# Mutating a minibinder against a Glutamicibacter DUF861 protein

The target was a DUF861 domain-containing protein from Glutamicibacter.

Target sequence: MTGFSSQPTSDELLELPITHHPINTAQRIEGQVPATTGFQQLSNLGEAEIGIWEMSPGAMQDIEADEYFAVLRGRGQLQILAEDGTVAQDFTLAAGTSLRLTAGMRTRWTVAETLRKIYFTL

Starting binder: VKFLGLNTPYARLKARRHVRRLEELARAKRDGTLTEEHRRQVKALYEYYLALGDPYFMRFFRENFGDLPFIQ

Predicted structure:
Amino acid sequence: MTGFSSQPTSDELLELPITHHPINTAQRIEGQVPATTGFQQLSNLGEAEIGIWEMSPGAMQDIEADEYFAVLRGRGQLQILAEDGTVAQDFTLAAGTSLRLTAGMRTRWTVAETLRKIYFTL
Amino acid sequence: VKFLGLNTPYARLKARRHVRRLEELARAKRDGTLTEEHRRQVKALYEYYLALGDPYFMRFFRENFGDLPFIQ
């Protein structure tokens, strides 16, 4: 059960607790501390879902869906991998960072301070 | 749709978005409008779900994209 409204205040966006779960086996990166993640759906804009996602300090890898996000708080790094597994792009994550992810992008997330983003996904 | 091996609600949300995208790509394939970028998206999602071993996704790829060279 959530305390978020569909039109949350900035205090709610930044501060309301989100329950975390362990990442799945496919998301683990060998030799790195596994993170936990959580999310809270807020609203829809047409078929797009709007929500808040949060990741604890640690690392994970992922395959993305179509998404736009903006970081609300926290600190970390996001790497986008090329098909051969090399790093194609590397972004610092901090409040204000925003990016478009497309379906099929392979990513590595490394979080130093609990990271919270608002996302829009189709 | 229930995705075996996905142990978080967010992973299940993302999987549903992947299914939605894959359904669009399957339609494009049937219509003859699948692009090289579309094929790269199918390949990336296929490789991820193959490593995960999710039976729903493996069946989906086989049924809709089985003629593509990277699908087993």
């Amino acid at each position: 059960m959530t305390g978020f409204s569909s039109q949350p205040t900035s205090d709610e966006l930044l501060e309301l607790p989100i329950t975390h779960h362990p990442i799945n086996t496919a998301q683990r990166i060998e030799g790195q501390v596994p993170a936990t993640t959580g999310f809270q759906q807020l609203s829809n804009l047409g078929e797009a879902e709007i929500g808040i996602w949060e990741m604890s300090p640690g690392a994970m890898q992922d395959i993305e869906a179509d998404e736009y996000f903006a970081v609300l708080r926290g600190r970390g790094q996001l790497q986008i991998l090329a098909e051969d597994g090399t790093v194609a792009q590397d972004f610092t994550l901090a409040a204000g960072t925003s990016l478009r992810l497309t379906a099929g992008m392979r990513t590595r997330w490394t979080v130093a301070e609990t990271l919270r983003k608002i996302y829009f996904t189709l | 749709v229930k995705f075996l091996g996905l142990n978080t609600p967010y992973a299940r949300l993302k999987a549903r978005r992947h299914v939605r995208r894959l359904e669009e790509l399957a339609r494009a394939k049937r219509d003859g409008t699948l692009t090289e970028e579309h094929r790269r998206q199918v390949k990336a999602l296929y490789e991820y779900y193959l490593a995960l071993g999710d039976p729903y996704f493996m069946r989906f790829f086989r049924e809709n994209f089985g003629d593509l060279p990277f699908i087993q």

No experiment stands behind these structures or binding outcomes; all are computed predictions.

## K43→R

Following K43→R, the binder was predicted to bind about as strongly as before. Binder K43, in helix 2, had formed a salt bridge with target E83, whereas arginine only grazed target R106, suggesting that the bridge was dispensable. The starting design remained the running best.

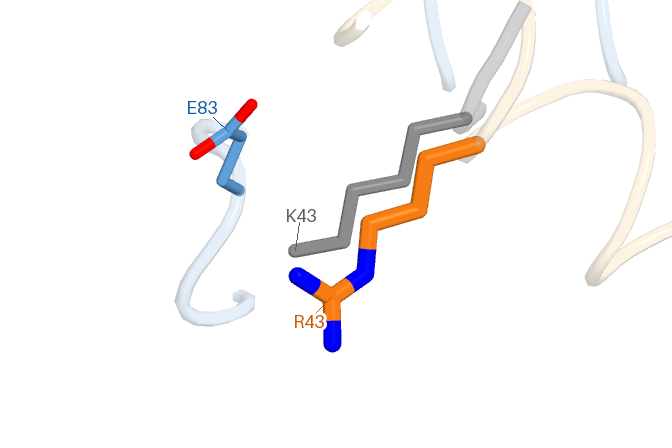
Binder K43→R near target E83, with the old side chain gray, the new one orange and target residues blue. These views use one predicted model apiece and draw its polar contacts as dashes; only those that persist from model to model count as bonds in the text.

## A11→D

With A11→D included, the binder was expected to outbind the running best. Alanine, in helix 1, had hardly reached target N24, but aspartate hydrogen-bonded to it, and binder Y48 and L52 engaged N24 too. A carboxylate is a good acceptor for an asparagine amide, and this pairing probably outweighed the contacts lost with target E64 and E47. The mutation was carried forward.

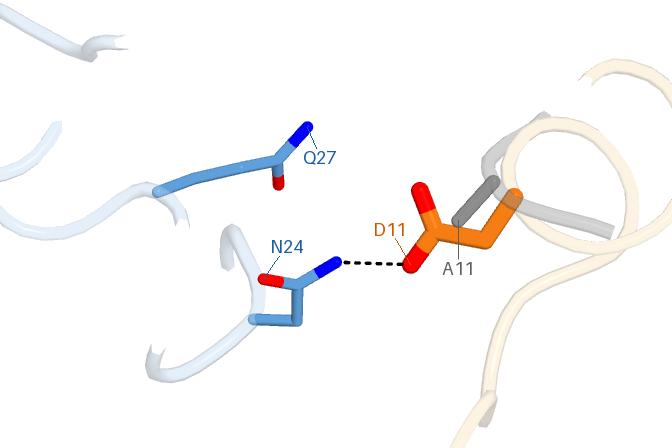
Binder A11→D with target N24 and Q27.

## L13→I + R20→S

In the L13→I + R20→S variant, predicted recognition of the target was poorer. In helix 1, isoleucine kept leucine's contacts with target F39 and E49, while serine gave up arginine's salt bridge to target E47. Either that loss or isoleucine's weaker preference for helices could have mattered. The step was discarded.

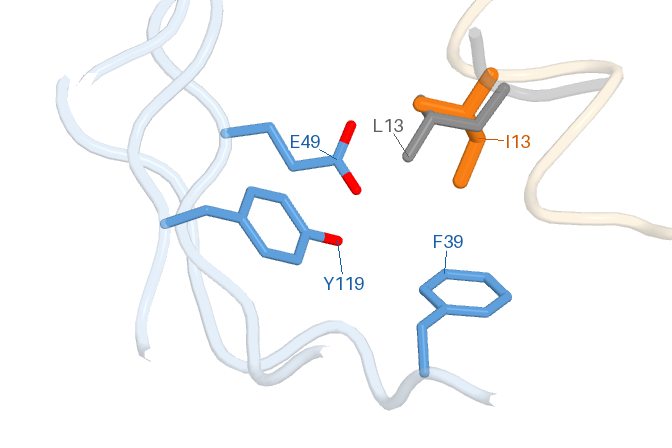
Binder L13→I with target F39, E49 and Y119.

## D11→S + H18→N

The computed binding verdict on D11→S + H18→N was much worse. Serine lost the hydrogen bond to target N24. Binder H18, in helix 1, had rested against target I63 and A65 and hydrogen-bonded to the E64 backbone; asparagine merely brushed A65. Two anchors apparently weakened together, and neither mutation was kept.

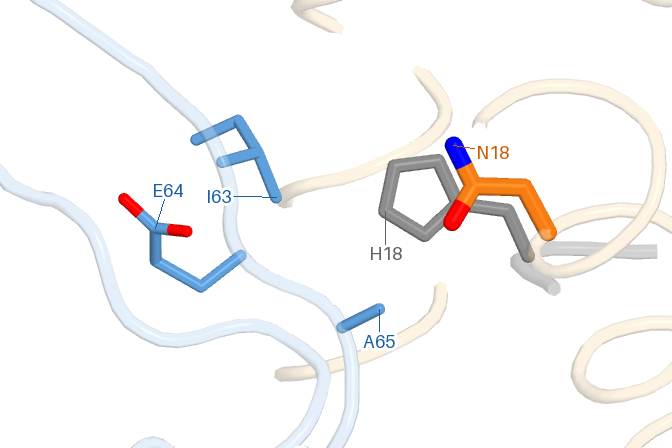
Binder H18→N with target I63, E64 and A65.

## R17→Q + E47→S

Predicted binding under R17→Q + E47→S was impaired. Binder R17, in helix 1, had paired with target E49, and binder E47, in helix 2, with target R106. Glutamine hydrogen-bonded to the target L122 backbone instead, and serine found no lasting partner. Removing two salt bridges plausibly explained the decline, so both charged residues stayed.

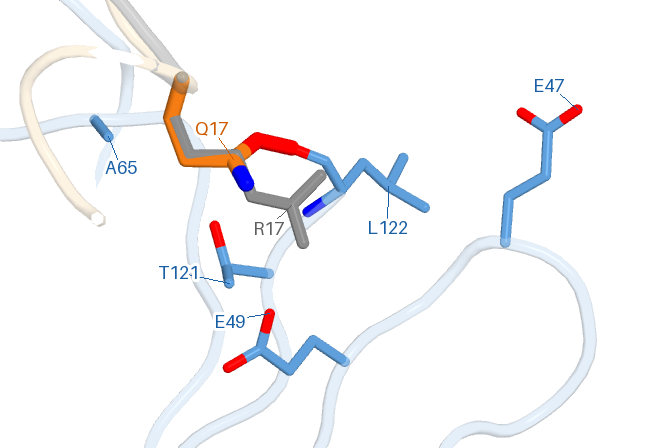
Binder R17→Q with target E47, E49, A65, T121 and L122.

## Y10→E + L45→F

Following Y10→E + L45→F, the binder was predicted to bind more strongly. Tyrosine, in helix 1, had lain against target F39, W53 and Y119. Glutamate still touched F39 but added hydrogen bonds to target H21, T37 and W53, whose side chains can all donate to a carboxylate. In helix 2, the larger phenylalanine extended leucine's contact with target I63 to A103 and G104. Either change could have helped, and both joined the running best.

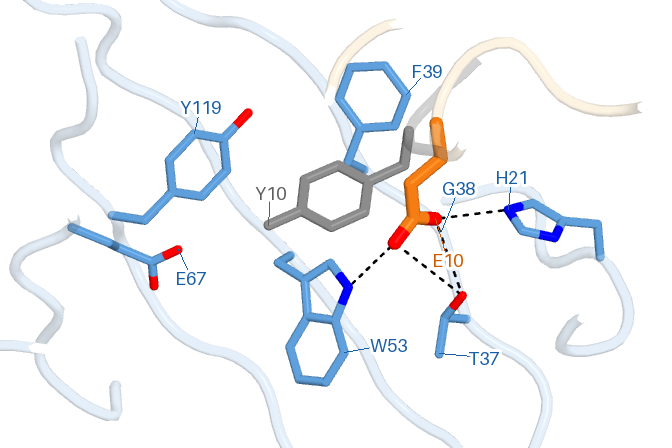
Binder Y10→E with target H21, T37, G38, F39, W53, E67 and Y119.

## F45→T + A51→N

With F45→T + A51→N, the binder was expected to underperform the running best. Threonine scarcely reached target I63 and G104, leaving the patch that phenylalanine had covered. Asparagine, in helix 2, touched target A26 just as alanine had. Lost nonpolar coverage seemed the likelier cause, and the pair was dropped.

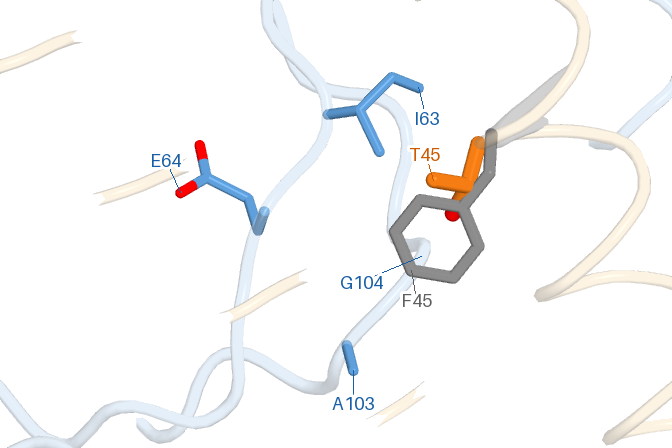
Binder F45→T with target I63, E64, A103 and G104.

## V19→L + A51→I

In the V19→L + A51→I variant, predicted recognition was better. Isoleucine reached target T25 as well as A26, covering more of that short helix than alanine had. Binder position 19 made no lasting target contact with either side chain, although leucine may have steadied helix 1. Their contributions could not be separated, and both were carried forward.

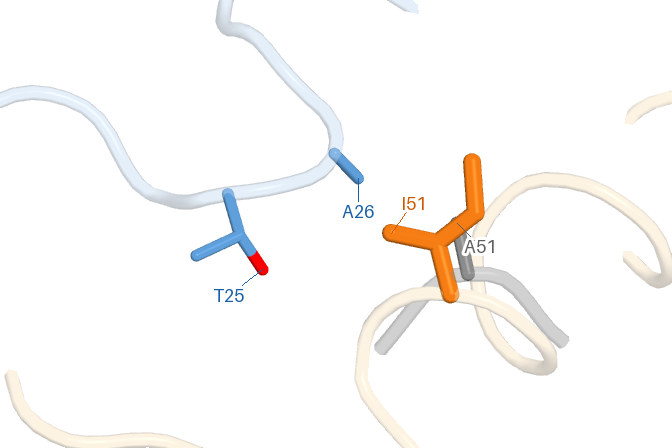
Binder A51→I with target T25 and A26.

## R20→T

The computed verdict on R20→T was that binding held steady. Arginine had leaned on target L122, and threonine made no persistent contact, so this interaction appeared to contribute little. The running best kept R20.

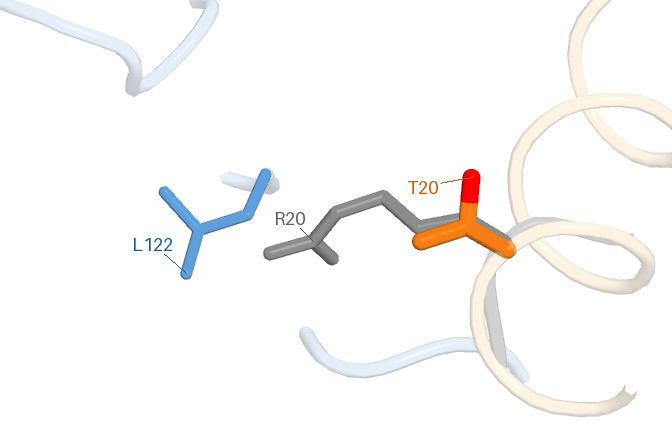
Binder R20→T near target L122.

## E10→V + K14→R

Predicted binding under E10→V + K14→R was impaired. Valine touched target G38 and F39 but could not replace glutamate's hydrogen bonds to T37 and W53. Arginine, in helix 1, preserved lysine's salt bridge with target D62 and bonded to the I63 backbone, while binder H18 lost packing against I63 and A65. Either loss could have contributed, and the step was set aside.

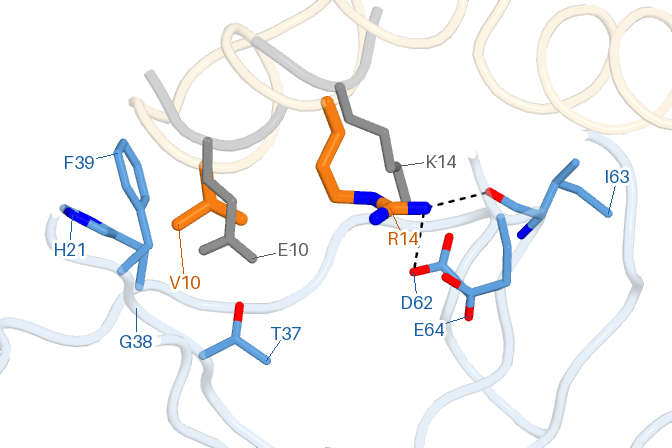
Binder E10→V + K14→R with target H21, T37, G38, F39, D62, I63 and E64.

## E10→F + F45→Y

Following E10→F + F45→Y, the binder was predicted to bind far more weakly. Phenylalanine at position 10 met target F39 and W53 without glutamate's hydrogen bonds. Tyrosine at 45 gained bonds to the target E64 and G104 backbones but lost contact with A103, and binder H18 slipped off target I63. Accommodating the extra hydroxyl may have disturbed nearby packing. Neither mutation was retained.

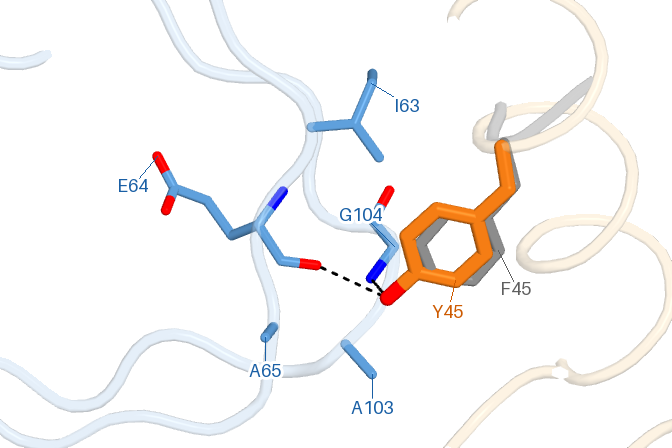
Binder F45→Y with target I63, E64, A65, A103 and G104.

## E47→T + L52→Q

With E47→T + L52→Q, the binder was expected to fall behind the running best. Threonine abandoned the salt bridge to target R106. Binder L52, in helix 2, had spanned target N24 and A26; glutamine hydrogen-bonded to N24 but left A26. The new bond apparently did not repay these losses, and the pair was discarded.

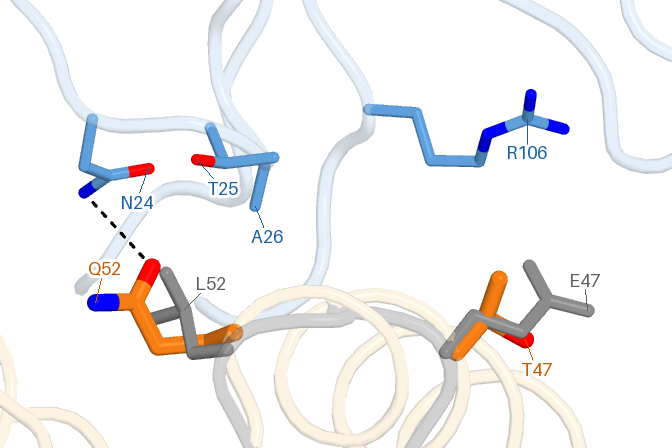
Binder E47→T + L52→Q with target N24, T25, A26 and R106.

## H18→L

In the H18→L variant, predicted recognition was poorer. Histidine had touched target I63 and A65 and hydrogen-bonded to the I63 backbone, whereas leucine kept only A65. Together with the earlier asparagine variant, this suggested that the site needed both bulk and hydrogen bonding, which histidine's ring combines. H18 stayed.

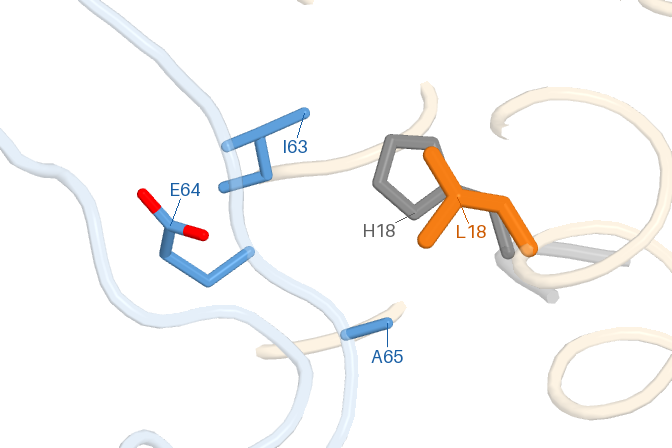
Binder H18→L with target I63, E64 and A65.

## L52→D

The computed verdict on L52→D was that binding worsened. Aspartate traded leucine's packing against target N24 and A26 for contact with T25 and a bond to the A26 backbone. Binder Y48 also lost its hydrogen bond to N24, and binder I51 its contact with T25. As with glutamine, a polar group seemed a poor substitute for nonpolar coverage, so leucine remained.

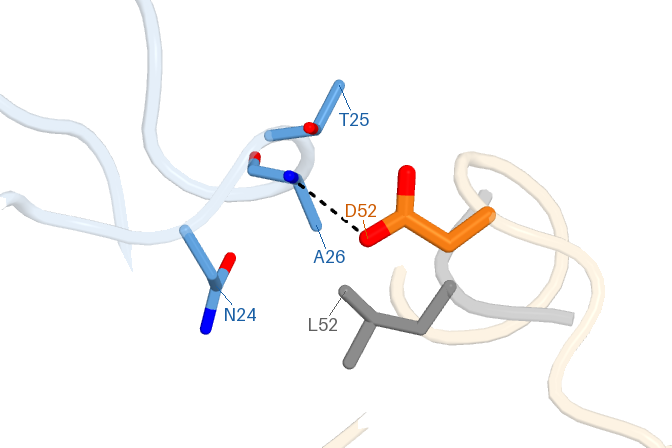
Binder L52→D with target N24, T25 and A26.

## E10→Y + I51→D

Predicted binding under E10→Y + I51→D was impaired. Tyrosine returned to target F39, W53 and Y119, sacrificing the hydrogen bonds to T37 and W53. Aspartate touched target A26 but no longer T25. Both changes undid contacts gained earlier, so either could have been responsible, and neither was kept.

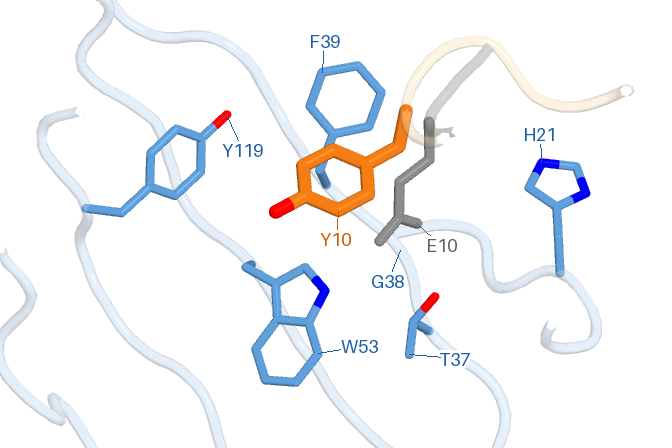
Binder E10→Y with target H21, T37, G38, F39, W53 and Y119.

## R40→E + Q41→D

Following R40→E + Q41→D, predicted binding was about as strong as before. Both positions lay in helix 2. Arginine had only skimmed target E83, and glutamate brought a like charge close to it. Aspartate, like glutamine, just brushed target A103 and G104. Solvent may have screened the repulsion at this edge of the interface. The running best was unchanged.

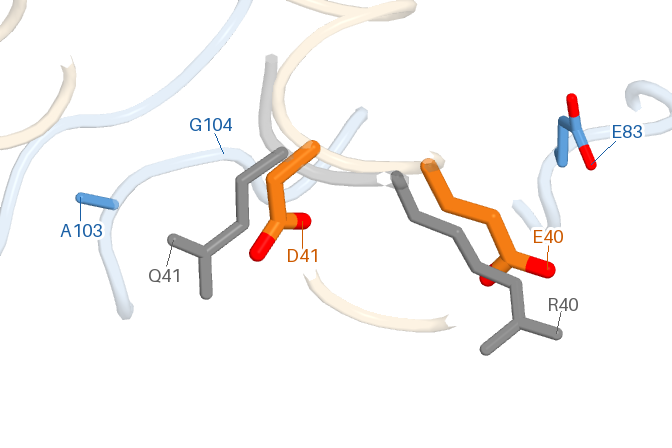
Binder R40→E + Q41→D with target E83, A103 and G104.

## L13→F + Q41→K

With L13→F + Q41→K, the binder was expected to track the running best closely. Phenylalanine extended leucine's contact with target F39 to target Q41, E49, Y119 and T121. Lysine turned a glancing contact into a hydrogen bond with the target A103 backbone. The added contacts did not explain the flat outcome, and the pair was not adopted.

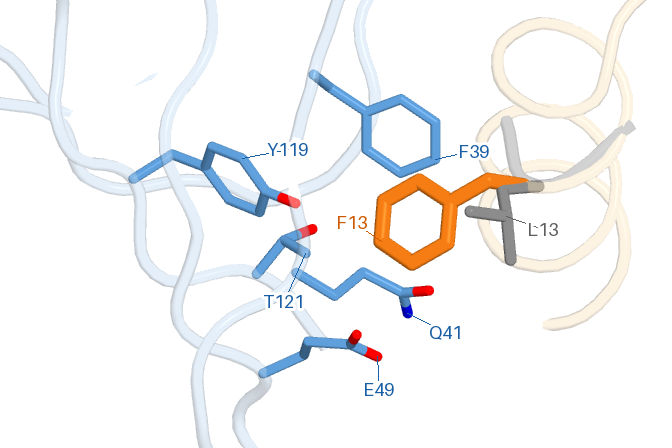
Binder L13→F with target F39, Q41, E49, Y119 and T121.

## The final design

The best design overall carried Y10→E + A11→D + V19→L + L45→F + A51→I. It was predicted to bind far better than the start, with a confidently modelled interface.

Final binder: VKFLGLNTPEDRLKARRHLRRLEELARAKRDGTLTEEHRRQVKAFYEYYLILGDPYFMRFFRENFGDLPFIQ

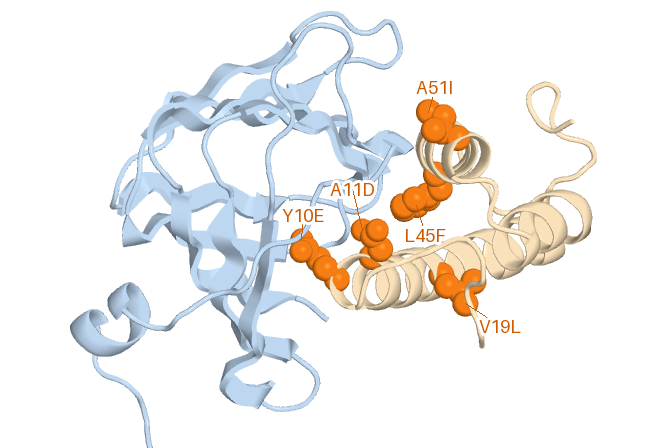
The final complex, with the target pale blue, the binder pale orange and side chains that differ from the start as orange spheres.

## What this target wants from a binder

On binder helix 1, the predictions favored well-placed hydrogen bonding: aspartate at 11 for target N24, histidine at 18 against target I63 and A65, and glutamate at 10 for target T37 and W53. Position 10 was only ever changed alongside another, but every variant that removed its glutamate fared worse.

On helix 2, they favored substantial nonpolar side chains: phenylalanine at 45 over target I63, A103 and G104, and isoleucine at 51 and leucine at 52 over target N24 to A26. Evidence was most direct for 52. Binder Y48 also linked these two patches, but was never varied.

The favored design retained salt bridges from binder K14, R17 and E47 to target D62, E49 and R106, respectively, though none was tested alone. Binder positions 20, 40, 41 and 43 tolerated some changes.

The predictions argued against valine or aromatics at binder position 10, small or polar replacements at 45, 51 and 52, stripping the charge from 17 or 47, and disturbing D11 or H18. Extra contacts alone did not guarantee better predicted binding, especially when they displaced existing ones.